# Design review: a minibinder for a thioredoxin-like fold protein

A tyrosine set between two cysteines, in a Cys-His-Tyr-Cys motif, marked the binding site on the target, a thioredoxin-like fold domain-containing protein from Pseudomonadota. All structures and binding outcomes described here came from computational prediction, not measurement.

Target sequence: MMRFFLQRFLLVALLMASCAHASKINPALNFQFDGANAKEKNAVILILYTASYCHYCVRVKAEVFNHIADDPKYRNHIILREVIIDSENTLREFGGSIVDHPDFAKKRGVLIVPTLEIVNPNGHELAEPLVGAGISDFYGFYVEQRITDAVNQLNLEKNPS

Starting binder, 88 residues: MSKKKKGIFDKYFKNKEELEKLAKKLYEKYNLEKDDDGEVSIGEPPPNKGKIYINFMYKGKFVTLPVDEDATAEEIEEAVKEAIKLLD

Computed backbone of the complex, before any changes:
Amino acid sequence: MMRFFLQRFLLVALLMASCAHASKINPALNFQFDGANAKEKNAVILILYTASYCHYCVRVKAEVFNHIADDPKYRNHIILREVIIDSENTLREFGGSIVDHPDFAKKRGVLIVPTLEIVNPNGHELAEPLVGAGISDFYGFYVEQRITDAVNQLNLEKNPS
Amino acid sequence: MSKKKKGIFDKYFKNKEELEKLAKKLYEKYNLEKDDDGEVSIGEPPPNKGKIYINFMYKGKFVTLPVDEDATAEEIEEAVKEAIKLLD
């Protein structure tokens, strides 16, 4: 009797957790490929640095970055990747070497999370990095500002006066 | 017994008084603020990843700073100093 309700509730909770836990942010695998793709699309690359046990990272992913990943407004203008600075995951960096996520972050000077870096197809910064999470109501506006700045800068790089 | 490096999280996180002293020192010295929950998360990480996670607010920015689980109080202070340079 109580077991049936617990099983059904647990299944519903598991499904909700799976939907909420399903990251819409792909982990970084190949920045050379992402760079080529960004050049083709005239897009900027958003690198979100996170860690496995980062309370603020979970919050900003859920409130901001998962929505950006699905938003048609951004779909053709951005490539969004996650670098997990305390993981064993590997990636091909912009120059073609295979490194792990901690080494990639360390080489780029990322010590704290969340950090958002927005780069051109070659991995060069297009806007001031967004370091840390602000008060949650305004963080999304700061992210949108950085994207706008980066897109404008990318257009300047392609159409110098 | 081998002489182990004295980390502030000597595996069992039983010395709450030392952690509270370090947190108070760092918060006063560097004008750090508690996070949204009103706590410093210089506590034991839930699963062992070889890291501890220092959560704080500085100049309106919430950050997490991973450090090695065997870090000394001095190493933690130095890591905090380097982190706040990124927030200034």

The binder's second strand ran along the site, with Phe62 and Thr64 making backbone hydrogen bonds to target Ala133 and Val113. Its second helix covered target Leu111 and Ile112, while its first strand and a loop met target Tyr53 and Tyr56. Each variant was built on the baseline, the best design up to that point, and compared with it.

1. D35Y replaced a binder loop aspartate that hydrogen-bonded to target Tyr56, and L86M a second-helix leucine resting on target Leu111 and Ile112. The model expected binding to fall, and the baseline stayed. The variant could not be placed reliably. Losing the carboxylate or the leucine's branched shape may have been responsible.

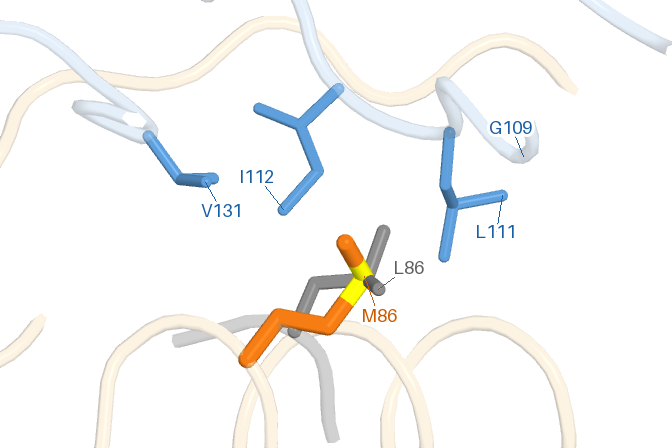
L86M near target Leu111, Ile112 and Val131, with the old side chain gray, the new one orange and target residues blue. The close-ups each come from a single predicted structure, whose polar contacts are dashed; the discussion ignores those that don't recur across predictions.

2. F56Y altered a first-strand residue that grazed target Tyr56, V63L a second-strand residue against target Ile112, and L87V a helix residue against target Ile112 and Val131. The prediction was severely impaired binding, so none was kept. No dependable complex emerged. Lengthening one side chain and shortening another may have spoiled the fit around Ile112.

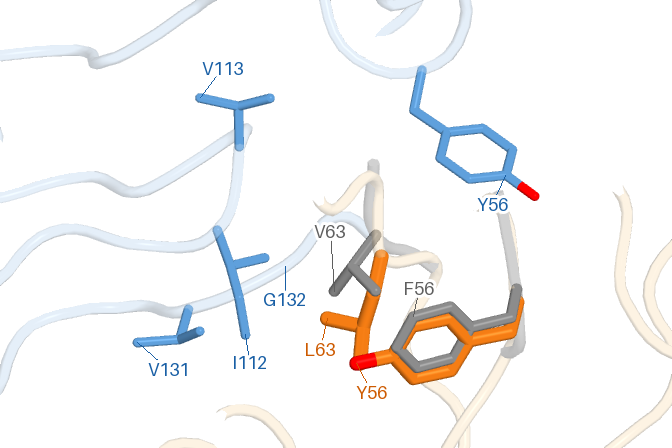
V63L and F56Y near target Tyr56, Ile112 and Val113.

3. S41P changed a loop serine with no lasting target contact, and V63A changed the valine against target Ile112. This binder outperformed the baseline in prediction and replaced it. Ala63 still met Ile112, Pro41 made no stable contact, and binder Tyr53 gained packing against target Asp86. A smaller side chain may have let the strand settle, although proline could also have helped by stiffening the loop.

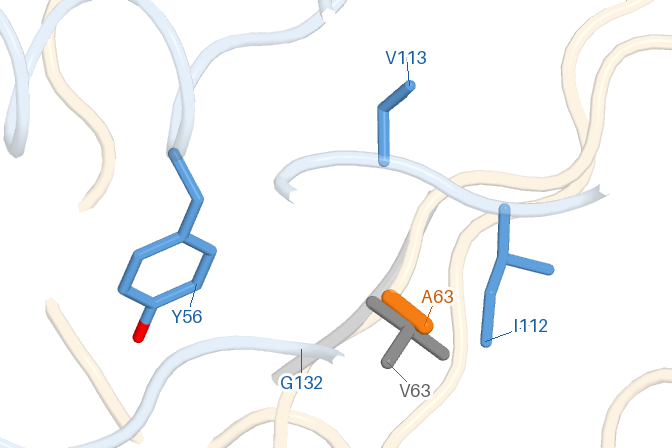
V63A near target Ile112, Val113 and Gly132.

4. N15D in the first helix and P45G in the loop changed residues without persistent target contacts, while E82K replaced a second-helix glutamate that brushed target Leu111. The computed verdict was unfavorable, and the baseline stood. Lys82 packed against Leu111 and Gly45 grazed target Tyr53, but binder Leu86 lost touch with target Ile112. These shifts did not clearly explain the decline.

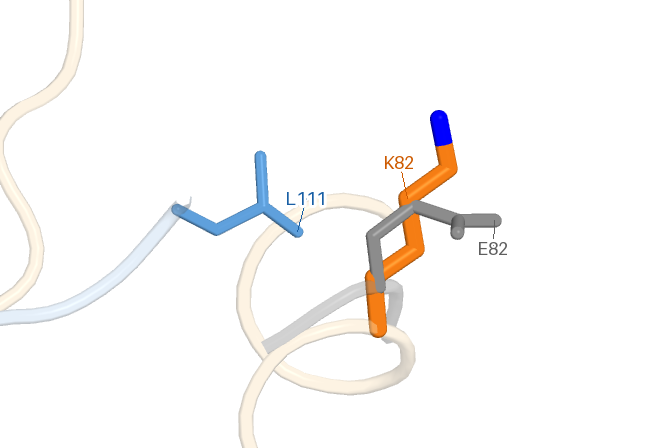
E82K beside target Leu111.

5. E39I changed a loop residue with no regular target contact. F62Y added a hydroxyl to the ring lying against target Tyr56. The variant roughly matched the baseline in predicted binding and was not adopted. Ile39 reached Tyr56, and Tyr62 touched target Tyr56, Ala133 and Gly134 while keeping its backbone bond. Binder Tyr53 lost its packing on target Asp86, perhaps offsetting those gains.

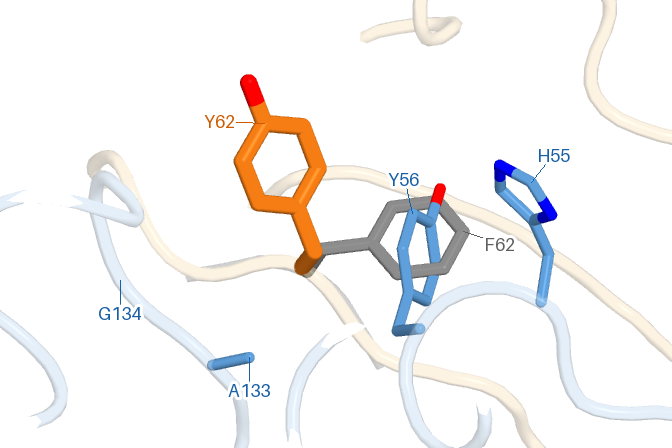
F62Y near target His55, Tyr56, Ala133 and Gly134.

6. G38L in the loop and M57K in the first strand changed residues without stable target contacts, and E44Q neutralized a loop glutamate that skimmed target Tyr53. The model expected binding to rise, and this became the baseline. Leu38 lightly touched target Tyr56, binder Lys49 gained contact with target Ser52, and neither Gln44 nor Lys57 engaged the target steadily. Nonpolar cover for Tyr56 may have helped, but no substitution was isolated.

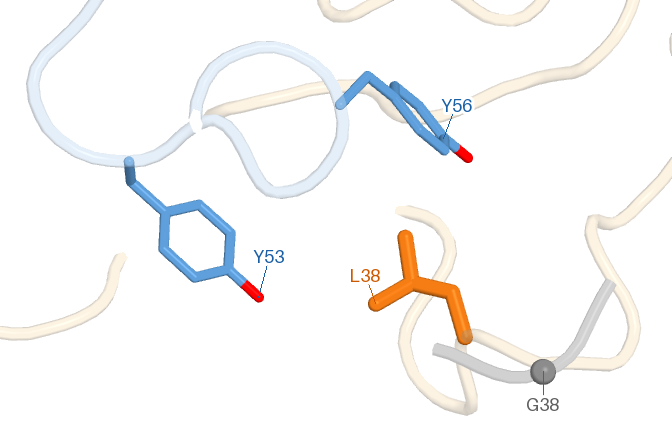
G38L near target Tyr53 and Tyr56, with the old binder laid onto the new pose.

7. L38E put a charge in place of the leucine at the edge of target Tyr56. T64I replaced the threonine that lay against target Cys54 and Val113. Modelled binding was greatly impaired, and both were dropped. The binder's position became uncertain. Isoleucine may have crowded the strand pairing, or glutamate may have suited the aromatic surface poorly.

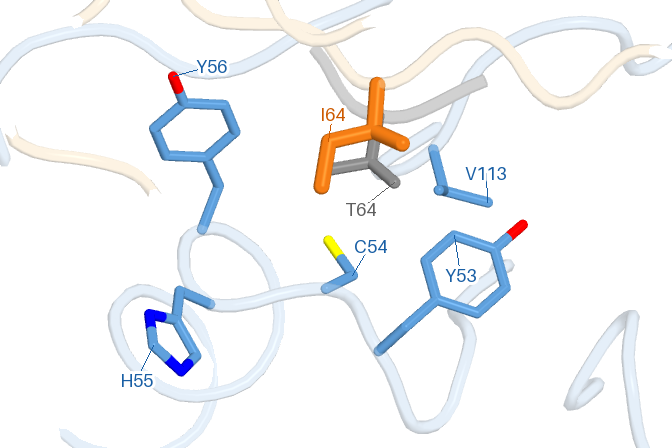
T64I near target Tyr53, Cys54, Tyr56 and Val113.

8. D35T replaced the hydrogen-bonding partner of target Tyr56, K51L a first-strand lysine against target Asp86, and P66D a second-strand proline against target Ile85. In prediction, this binder fell far short of the baseline, which was retained. Asp66 hydrogen-bonded to target Tyr53 and paired its backbone with target Leu111. However, Thr35 only grazed Tyr56, Leu51 left Asp86, and binder Tyr53 lost its hydrogen bond to Asp86. The new bonds apparently could not compensate for the lost polar contacts.

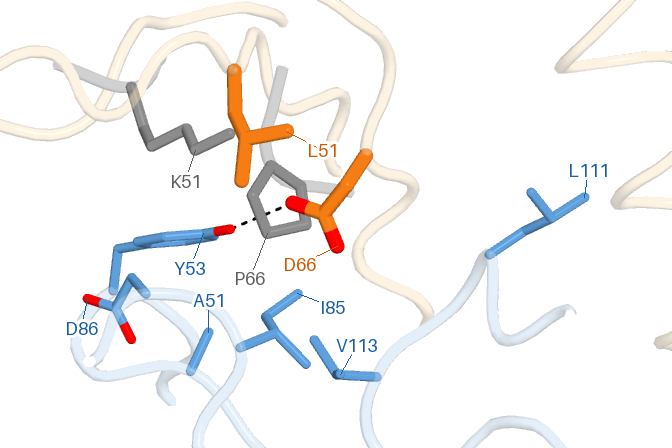
P66D and K51L near target Tyr53, Ile85, Asp86 and Leu111.

9. P45G returned, replacing a proline that by now rested on target Tyr53, together with I84V at a second-helix position lacking steady target contact. The computed call was favorable, and the variant became the baseline. Gly45 only brushed Tyr53, but binder Pro46 gained packing there, as did binder Asn55 on target Tyr56. Val84 remained unengaged. Glycine may have let the loop adjust, but given variant 4, any benefit depended on context or came from I84V.

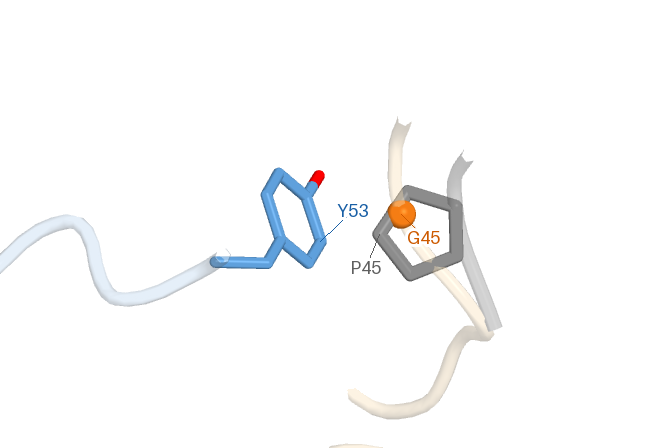
P45G beside target Tyr53.

10. K49I replaced the loop lysine against target Ser52, and T64L the threonine against target Cys54 and Val113. The model expected binding to fall sharply, so the baseline stayed. Leu64 kept those contacts and the backbone bond, Ile49 met target Asp86, and binder Asn55 lost target Tyr56. Extra bulk at 64 may have strained the fit, and a nonpolar group beside a carboxylate may have added a cost.

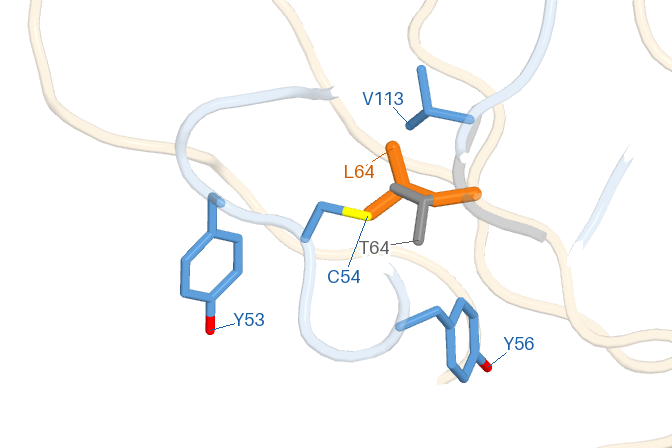
T64L near target Tyr53, Cys54, Tyr56 and Val113.

11. A63V restored the original valine against target Ile112, and L65M changed a second-strand leucine touching target Leu111 and Ile112. Predicted binding was impaired, and neither was kept. Both residues retained their partners, but binder Asn55 again lost target Tyr56. This agreed with variants 2 and 3 in suggesting limited room at 63, though methionine could have contributed.

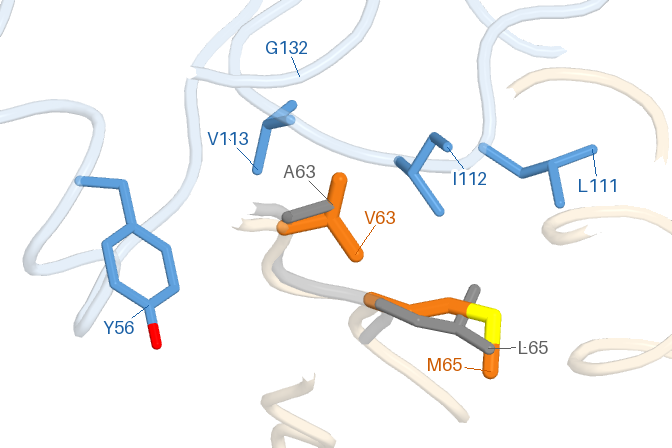
A63V and L65M near target Leu111, Ile112 and Val113.

12. V40S changed a loop valine without lasting target contact, and E82K again replaced the glutamate brushing target Leu111. The binder was predicted to perform much like the baseline, which stayed. Lys82 packed against Leu111, while binder Leu38 lost target His55 and binder Lys49 lost target Ser52. These peripheral changes may have been minor or may have cancelled.

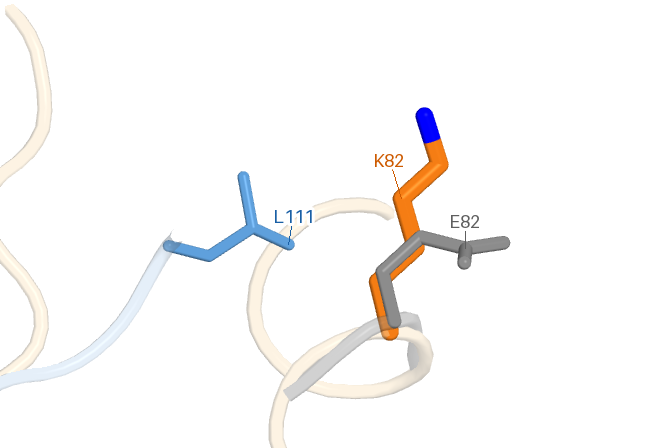
E82K next to target Leu111.

13. N15D and V40S changed two binder residues that had no consistent target contact. The computed effect was about neutral, and the baseline was unchanged. Neither new residue engaged the target. Binder Pro46 shifted from target Tyr53 to Ser52, and binder Leu38 lost target His55, suggesting that the loop tolerated small rearrangements.

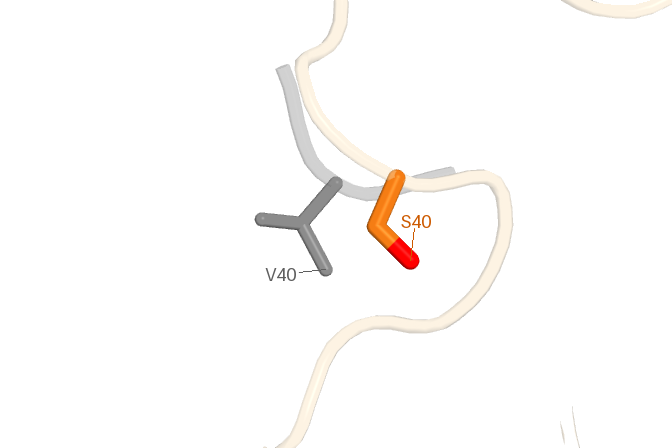
V40S, with no target residue close enough to be drawn.

14. T64D replaced the threonine against target Cys54 and Val113, and L87Y the leucine against target Ile112 and Val131. The variant trailed the baseline by a wide margin in predicted binding and was discarded. No trustworthy arrangement was found. Burying a charge at the strand pairing, or forcing a ring into the leucine's space, could each have been disruptive.

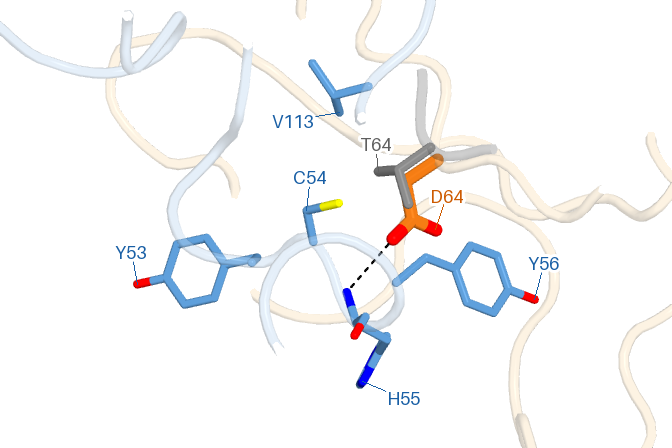
T64D near target Cys54, His55, Tyr56 and Val113.

15. K49P replaced the lysine against target Ser52, and F56N the phenylalanine that grazed target Tyr56. The model expected binding to drop steeply, and the baseline stood. The binder's placement was again unreliable. Proline may have distorted the loop. Since both variants altering Phe56 fared badly despite its slight contact, that ring may have supported the binder's own fold.

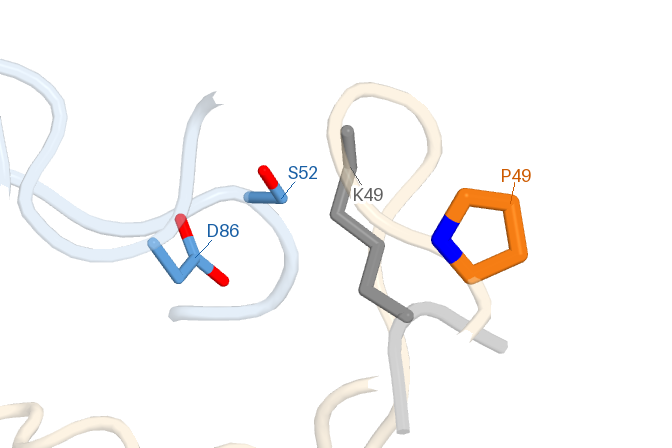
K49P near target Ser52 and Asp86, with the variant laid onto the earlier design's pose.

The best design was variant 9, carrying G38L, S41P, E44Q, P45G, M57K, V63A and I84V. Its predicted binding was far better than that of the starting binder, and its interface was modelled with confidence.

Final binder: MSKKKKGIFDKYFKNKEELEKLAKKLYEKYNLEKDDDLEVPIGQGPPNKGKIYINFKYKGKFATLPVDEDATAEEIEEAVKEAVKLLD

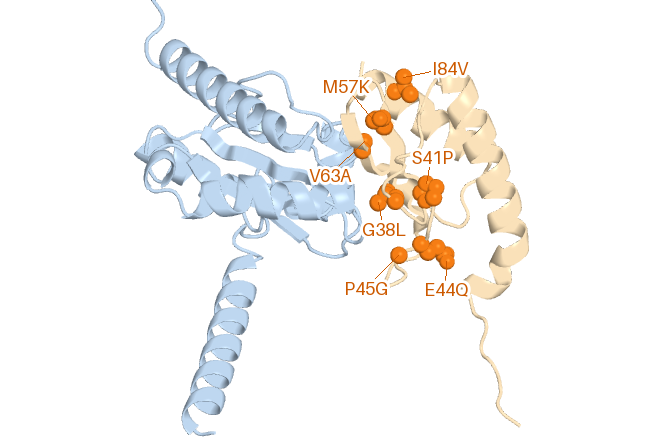
The whole final complex, with the target pale blue, the binder pale orange and side chains that differ from the start as orange spheres.

Substitutions always came in groups, so preferences at single positions remained inferences. The predictions favored a binder strand paired with the backbone of target Val113 and Ala133, carrying an aromatic ring at 62, a small residue at 63 and threonine at 64. Every variant with a bulkier or charged residue at 64 fared far worse. The hydrophobic patch of target Leu111, Ile112 and Val131 was best served by leucines at binder positions 65, 86 and 87, and target Ile85 by binder Pro66.

Around that core, the predictions favored a hydrogen-bond acceptor, binder Asp35, for target Tyr56, with nonpolar cover from binder Leu38. They also favored polar partners, binder Lys51 and Tyr53, for target Asp86, and keeping binder Lys49 and Phe56. The changes to avoid were crowding the paired strand, reshaping the leucines and trading those polar contacts for hydrophobic ones.